The target was a thiol-disulfide isomerase from Hirschia, or possibly a single domain of that protein. Its binding site was a mostly helical patch with a little loop on either side.

Target sequence: MSLSNIVITSKDTPFNETENASEKLEAARTSSLVRNVPLLILFGGNWCPDARLMSATLEHEDVLNVIGNKFEIVQIDIGKHERNQSLYAALGFEELEGLPAIMVLSPNGELLNKADVFAWRDARNIPTEQFVSSMCSLVD

The starting design was a 93-residue minibinder: NLEPYLKITAKDGSSLEFFLDIRVIAMRLIRKDGSMGPALLTFPNKEAAEKVRKENKKELDAILEKALNAKTEKDMEEVAKEFEAFKEKVEKQ

Modelled complex:
């Protein structure tokens, strides 16, 4: 079935506002290294409709059938920019220009998509297959 | 950059790597031909990971000891099978 035909429904609160995000990200970095696949990090918050849609996109079975073996995937709550700022600051971003922000790191921690981190701010207007194709191009 | 806490490399070029992180217990076999056999346990929090490490310390120590004595890819594949069995046991709990 083509990704152009899927319907993605957002959850109300897909971002966990109380978890230890630093530990979650560290575990994801370890898993990325062990699996030898890039780490796809979604930064967002429950207030942001495009972030919620991207979260649902990354959880969708048909999307995961394409990218789940190619990436370790983790999502990090940042609230309205007041939480977990140190995690994206460590990646070179003192602030996020927009949400959702997608950062893709090689297994050794190099940012692969610096030019496109904020390309997904209008996720509701971007076809799912375009997003998936863009992610796949980072590993080929 | 993250590193394995233990890496054993055989003369034939194969290696075993063990990773111990706050929420992850993992092993990776790297074969002579470059193919990889990863096995991971990922936990929802550090307390869950620490409980598994504590409750299974003898079995994990035994696996690591065999890894330290592994001299060939075949030896390393046997260690990897034991780690896979450990992983499956924990996942069924």
């Amino acid at each position: 079935m083509s990704l152009s035909n899927i319907v993605i429904t957002s959850k109300d609160t897909p971002f966990n506002e109380t978890e230890n995000a630093s530990e979650k990200l560290e575990a994801a970095r370890t898993s990325s290294l062990v699996r030898n696949v890039p780490l796809l990090i979604l930064f967002g918050g429950n207030w942001c409709p495009d972030a919620r849609l991207m979260s649902a996109t990354l959880e969708h079975e048909d999307v995961l059938n394409v990218i789940g073996n190619k990436f370790e995937i983790v999502q990090i709550d940042i609230g309205k920019h007041e939480r977990n700022q140190s995690l994206y600051a460590a990646l070179g971003f003192e602030e996020l220009e927009g949400l959702p922000a997608i950062m893709v790191l090689s297994p050794n921690g190099e940012l692969l998509n610096k030019a496109d981190v904020f390309a997904w701010r209008d996720a509701r207007n971007i076809p799912t297959e375009q997003f998936v194709s863009s992610m796949c191009s980072l590993v080929d | 950059n993250l590193e394995p806490y233990l890496k054993i490399t055989a003369k034939d070029g194969s290696s075993l790597e063990f990773f111990l992180d706050i929420r992850v217990i993992a092993m990776r076999l790297i074969r002579k031909d470059g193919s990889m056999g990863p096995a991971l346990l990922t936990f929802p929090n550090k307390e869950a990971a620490e409980k598994v490490r504590k409750e299974n310390k003898k079995e994990l120590d035994a696996i690591l000891e065999k890894a330290l004595n592994a001299k060939t890819e075949k030896d390393m594949e046997e260690v990897a099978k034991e780690f896979e069995a450990f992983k499956e046991k924990v996942e069924k709990q």

Structure-based predictions supplied all the structures and binding outcomes described here; nothing was measured.

The site ran from target Asn20 to Asn36. At one end, binder Arg23 reached from a loop to form a salt bridge with target Glu23 and a hydrogen bond to the backbone of target Asn20. In the middle, binder Asp21 and Val24 lay against target Thr30. At the other end, binder Phe19, Ala26, Arg28, Pro38 and Leu40 surrounded target Val34.

Each step made substitutions in the reference, the best design so far, and was compared with it. All substitutions were in the binder.

## Step 1: Positions 19 and 23

Phe19Gln with Arg23Tyr was predicted to bind much more weakly, and no reliable complex emerged. Phe19, on the second strand, had covered target Leu33 and Val34, a nonpolar surface less suited to glutamine. Tyrosine lacks the charge that paired Arg23 with target Glu23. Either loss could have been responsible, and the starting design remained the reference.

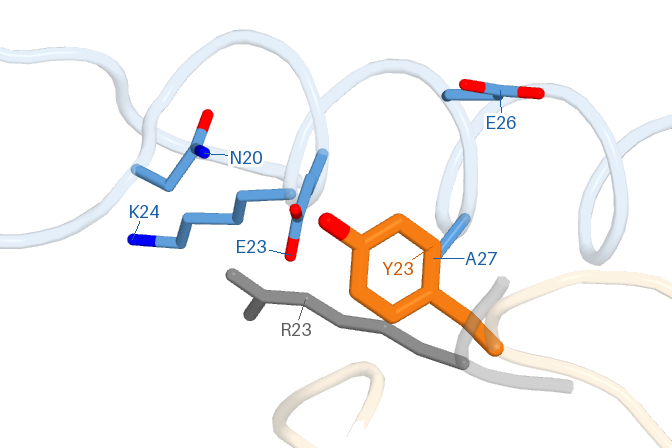
Arg23Tyr overlaid on the reference pose near target Asn20, Glu23 and Ala27, with the old side chain gray, the new one orange and target residues blue. The close-ups each come from a single predicted structure, whose polar contacts are dashed; the text counts only contacts that most of the models share.

## Step 2: Positions 40, 42 and 46

Leu40Phe, Thr42Glu and Lys46Met together gave far weaker predicted binding and were discarded. Leu40, on the fourth strand, had rested against target Ser31 and Val34. Nearby Thr42 only grazed target Ser31, as Lys46 on the first helix did target Glu23. An aromatic ring might have crowded the interface, but the variant's placement was too uncertain to tell.

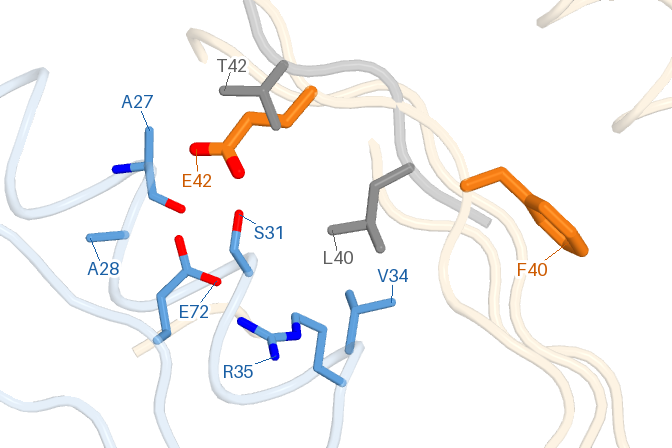
Leu40Phe and Thr42Glu superimposed on the reference pose beside target Ala27, Ser31, Val34 and Arg35.

## Step 3: Positions 29 and 53

With Leu29Met and Arg53Lys, the design was predicted to bind more tightly and became the reference. Neither position 29, on the third strand, nor position 53, on the first helix, touched the target consistently before or after. Their contacts therefore did not explain the gain, although an indirect effect through the binder's fold was possible.

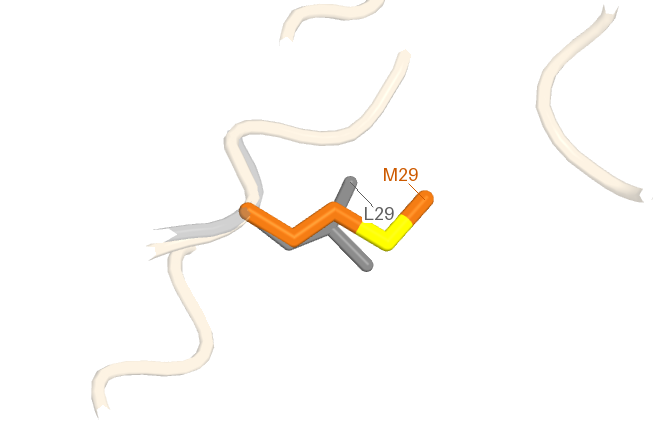
Leu29Met, with no target residue near enough to be drawn.

## Step 4: Positions 24, 28 and 40

The combination of Val24Tyr, Arg28Phe and Leu40Ser was predicted to bind far more weakly and was dropped. On the third strand, Val24 had fitted against target Ala27 and Thr30, while Arg28 hydrogen-bonded to the backbone of target Leu33. Tyrosine needs more room than valine, a phenylalanine side chain cannot donate that bond, and serine offers target Val34 little nonpolar surface. No dependable arrangement was found to distinguish these explanations.

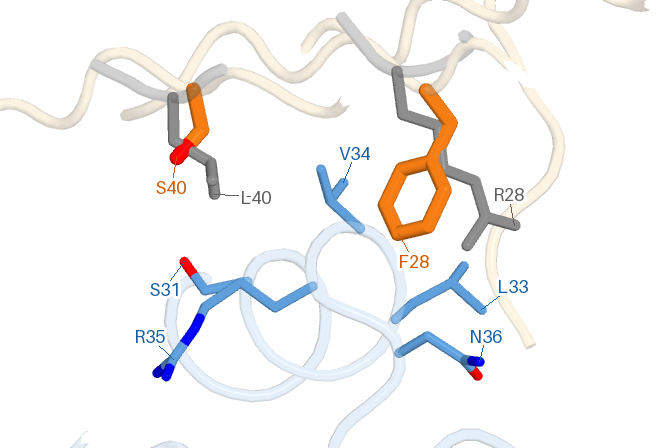
Arg28Phe and Leu40Ser placed on the reference pose near target Ser31, Leu33, Val34 and Arg35.

## Step 5: Positions 2 and 23

Leu2Glu and Arg23Tyr made predicted binding much weaker, leaving the reference unchanged. Leu2, in the N-terminal loop, had leaned on target Arg29. Glutamate might in principle pair with that arginine, but the variant had no convincing bound position. Arg23Tyr was shared with step 1, which cast suspicion on the loss of its charge without isolating it.

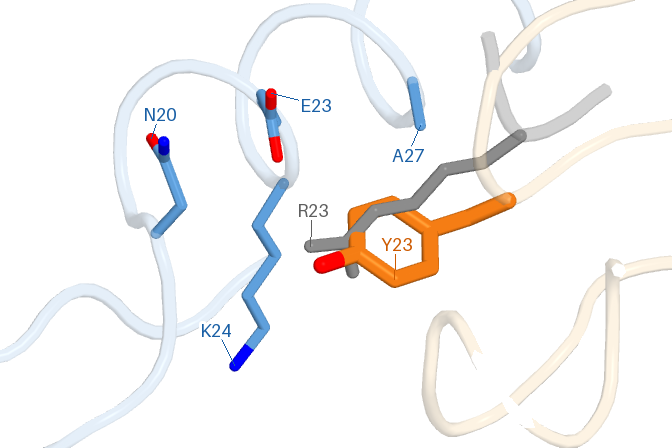
Arg23Tyr beside target Asn20, Glu23, Lys24 and Ala27.

## Step 6: Positions 21 and 23

Asp21Tyr plus Arg23Lys was predicted to bind much more weakly and was set aside. Asp21, on the second strand, had hydrogen-bonded to target Thr30 while sitting close to the like charge of target Glu26. Tyrosine removed that charge but added considerable bulk. Lysine stayed positive but lacked arginine's broad guanidinium group, which can bond to several partners at once. The new contacts could not be established.

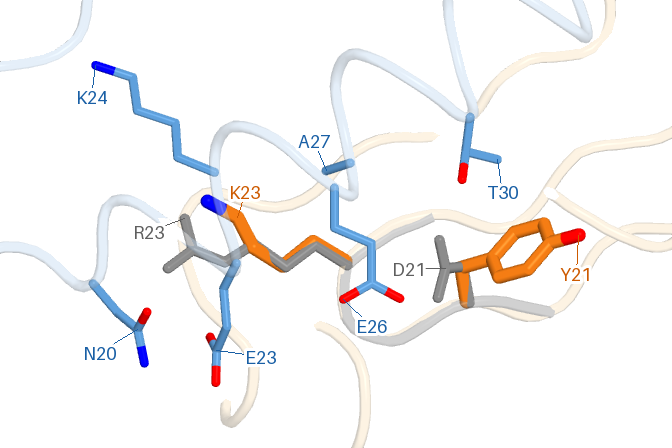
Asp21Tyr and Arg23Lys overlaid on the reference pose near target Asn20, Glu23, Glu26 and Thr30.

## Step 7: Positions 1 and 21

For Asn1Asp with Asp21Leu, predicted binding was far weaker, so neither was kept. Terminal Asn1 had just brushed target Glu26, which an aspartate could repel. Leucine at 21 could not hydrogen-bond to target Thr30 through its side chain. Both were plausible costs, though no trustworthy complex was available to check them.

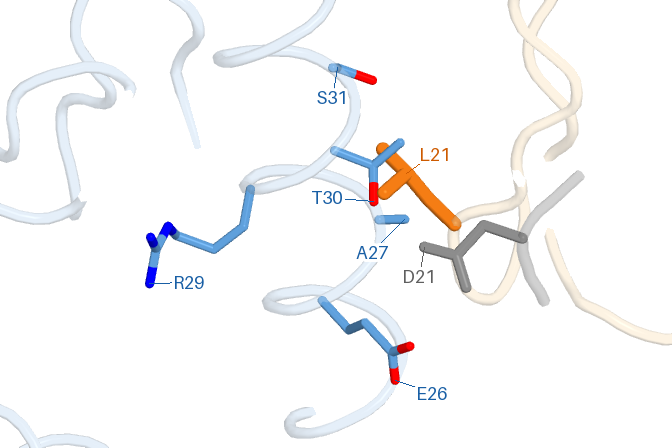
Asp21Leu superimposed on the reference pose beside target Glu26, Arg29 and Thr30.

## Step 8: Positions 19 and 40

Phe19Met and Leu40Ile yielded a design predicted to bind much more weakly, with no settled position on the target. In the reference, which was retained, Phe19 met target Thr30, Leu33 and Val34, and Leu40 met target Ser31, Val34 and Arg35. Both replacements were nonpolar, so shape may have mattered: methionine is flexible where phenylalanine is flat, and isoleucine branches nearer the backbone than leucine.

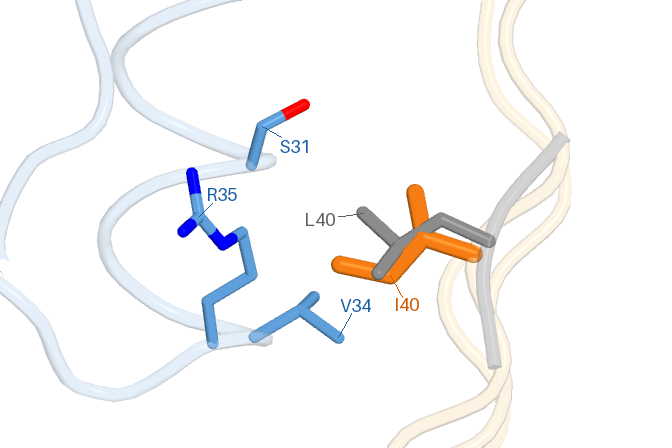
Leu40Ile laid over the reference pose next to target Ser31, Val34 and Arg35.

## Step 9: Positions 21 and 40

Asp21Thr with Leu40Ile was predicted to bind much more tightly, and both were carried forward. Thr21 kept the hydrogen bond and close contact with target Thr30 while removing the negative charge beside target Glu26. Binder Ile22 now lay against that glutamate and hydrogen-bonded to it through its backbone. Ile40 touched the same residues as leucine had, and binder Phe19 lost contact with target Thr30.

Relief of charge repulsion was a plausible reason for the gain, although neither substitution was tried alone. Threonine is also compact and well suited to strands, unlike the longer tyrosine and leucine tried there earlier, which would have projected farther toward the helix. Since Ile40 was acceptable here, Phe19Met became the likelier cause in step 8.

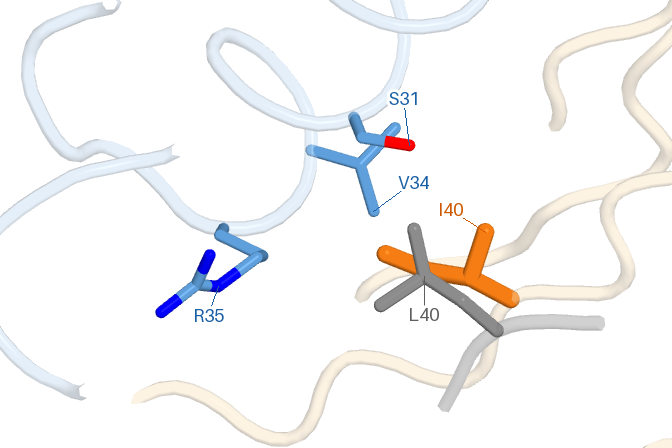
Leu40Ile with target Ser31, Val34 and Arg35.

## Step 10: Positions 3 and 42

Glu3Gly and Thr42Ile were together predicted to bind far more weakly and were not adopted. Glu3, in the N-terminal loop, had no persistent target contact, and Thr42 only skimmed target Ala27 and Ser31. The variant could not be placed reliably, and such marginal contacts did little to explain why.

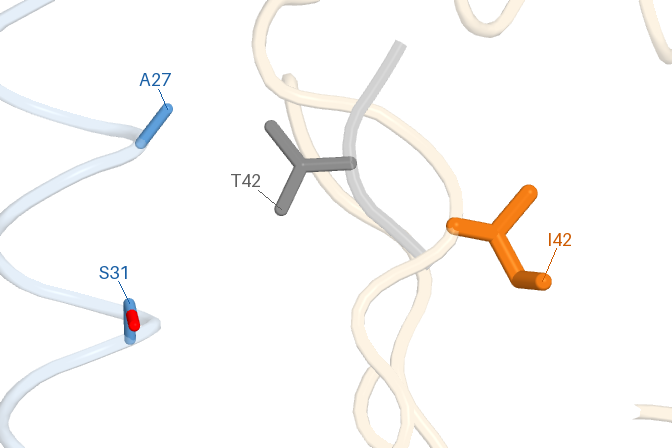
Thr42Ile near target Ala27 and Ser31.

## Step 11: Positions 19, 23 and 45

Phe19Trp, Arg23Lys and Asn45Tyr led to much weaker predicted binding, and the reference stood. Tryptophan may have been too large for the place Phe19 occupied against target Leu33 and Val34. Lysine put the salt bridge to target Glu23 at risk, and tyrosine added bulk where loop residue Asn45 had scarcely reached that glutamate. Without a credible complex, the effects could not be separated.

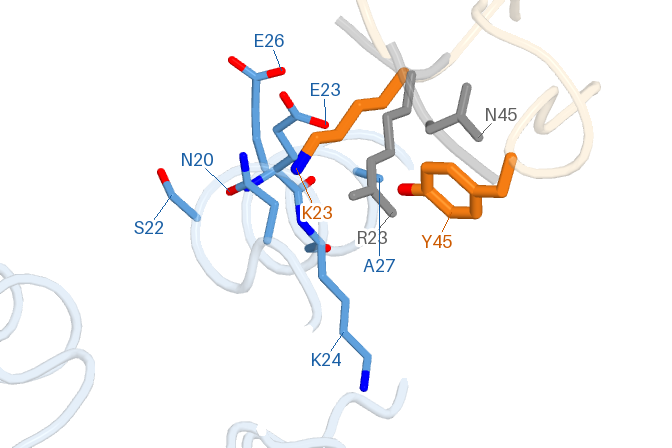
Arg23Lys and Asn45Tyr overlaid on the reference pose around target Asn20, Glu23, Lys24 and Ala27.

## Step 12: Positions 23 and 46

The Arg23Lys and Lys46Tyr variant was predicted to bind much more weakly and was discarded. Lys23 still touched target Glu23, but the salt bridge and the contact with target Ala27 were gone. Tyr46 lacked even lysine's glancing contact with target Glu23. Binder Ile22 lost its hydrogen bond to target Glu26, and binder Phe19 gained packing against target Thr30 as Thr21 lost it. Positive charge at 23 was apparently not enough to preserve these interactions.

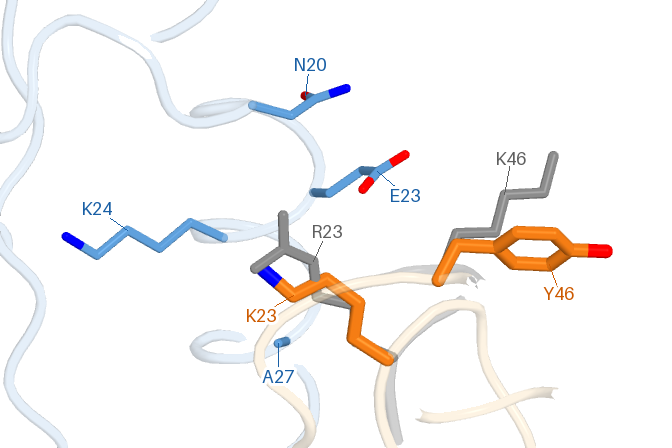
Arg23Lys and Lys46Tyr near target Asn20, Glu23, Lys24 and Ala27.

## Step 13: Positions 3, 30 and 37

Glu3Gly, Ile30Thr and Gly37Glu produced tighter predicted binding, and all three entered the reference. Gly3 came lightly against target Leu33, while binder Leu2 traded contact with target Thr30 for target Glu26. Binder positions 30 and 37, on the third and fourth strands, made no lasting target contact in either form. Glycine may have let the N-terminal loop resettle, but the contacts offered no clear explanation. Its acceptance here pointed toward Thr42Ile as the difficulty in step 10.

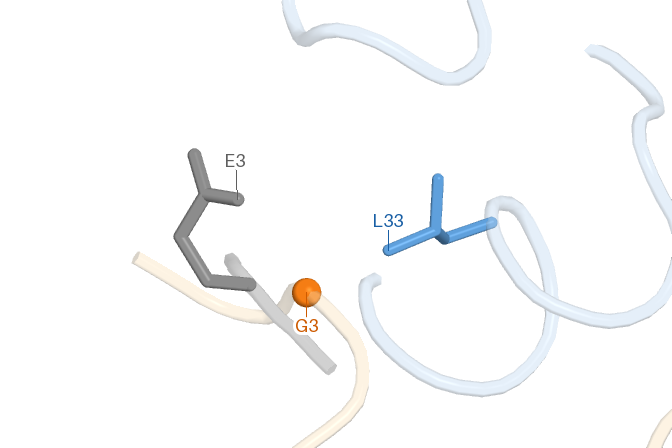
Glu3Gly beside target Leu33.

## Step 14: Positions 21 and 46

Thr21Asn with Lys46Leu was predicted to bind far more weakly and went no further. Asn21 preserved the hydrogen bond and packing with target Thr30, and Leu46 grazed target Glu23 as lysine had. The losses lay nearby: binder Ile22 no longer hydrogen-bonded to target Glu26, and binder Arg23 left target Ala27. Threonine's branched shape may have helped position that loop, or removing the positive charge near target Glu23 may have been costly.

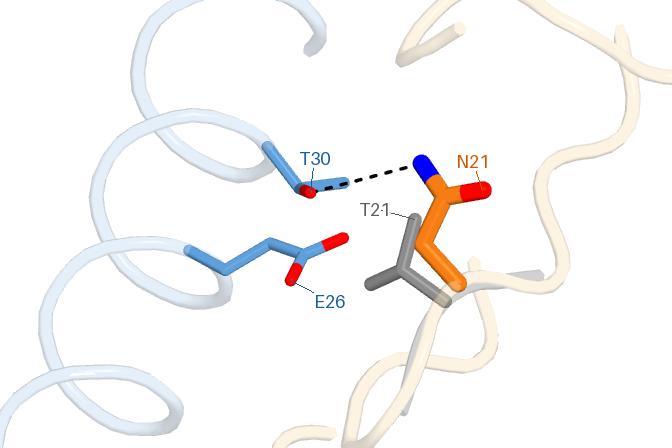
Thr21Asn with target Glu26 and Thr30.

## Step 15: Positions 2 and 23

Predicted binding was much weaker with Leu2Ala and Arg23Lys, so the reference stayed. Ala2 gave up leucine's contacts with target Glu26 and Arg29 and only brushed target Leu33. Lys23 touched target Glu23 but lost the salt bridge, the bond to target Asn20 and the contact with target Ala27. The hydrogen bonds from binder Thr21 and Ile22 also disappeared. The resemblance to step 12 suggested that arginine helped hold this whole segment in place.

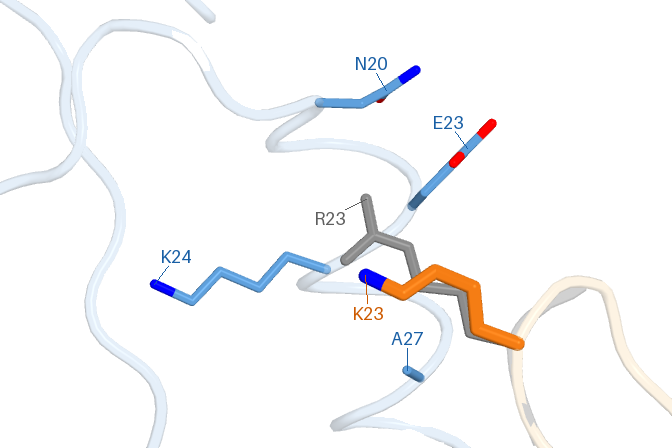
Arg23Lys among target Asn20, Glu23, Lys24 and Ala27.

## Step 16: Positions 23 and 38

Arg23Ala and Pro38Gln gave a variant predicted to bind much more weakly, and it was not kept. Alanine retained only a faint contact with target Ala27, losing arginine's interactions with target Asn20 and Glu23. On the fourth strand, Gln38 met target Val34 as proline had, but binder Ile40 lost contact with target Ser31. Shortening residue 23 was the most visible cost, though replacing the rigid proline could have contributed.

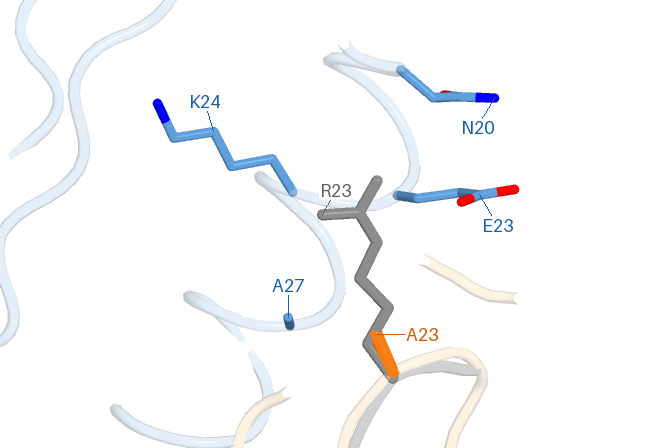
Arg23Ala near target Asn20, Glu23, Lys24 and Ala27.

## The final design

The best design came from step 13. It carried Glu3Gly, Asp21Thr, Leu29Met, Ile30Thr, Gly37Glu, Leu40Ile and Arg53Lys, had a confidently modelled interface, and was predicted to bind much more tightly than the start.

Final sequence: NLGPYLKITAKDGSSLEFFLTIRVIAMRMTRKDGSMEPAILTFPNKEAAEKVKKENKKELDAILEKALNAKTEKDMEEVAKEFEAFKEKVEKQ

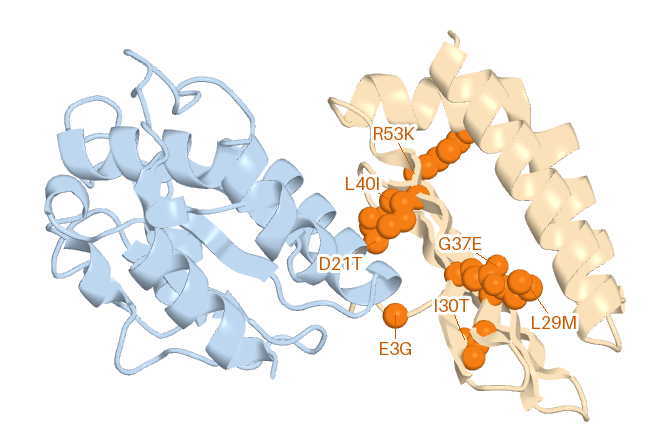
The final complex, with the target pale blue, the binder pale orange and side chains differing from the start as orange spheres.

## What the predictions favored

At the acidic end of the site, the predictions favored arginine at binder position 23, reaching both target Glu23 and the backbone of target Asn20. Every variant with lysine, tyrosine or alanine there was predicted to bind much more weakly, though each carried other substitutions. At binder position 21 they favored threonine, a small, neutral hydrogen-bonding partner for target Thr30, with the backbone of binder Ile22 bonding to target Glu26.

Farther along the helix, the favored surface was nonpolar and closely fitted. Binder Val24 lay on target Ala27 and Thr30, and binder Phe19, Ala26, Pro38 and Ile40 enclosed target Val34. Binder Arg28 bonded to the backbone of target Leu33 and Val34, while binder Leu2 and Met36 covered the edges, at target Arg29 and Asn36 respectively.

With the caution that substitutions always came in groups, the predictions argued against negative charge or bulk at binder position 21, new aromatic rings at 24, 28 or 40, and replacing Phe19 or Arg23 even with similar residues. They also gave no support to changing binder Thr42 or Lys46, light as their contacts were.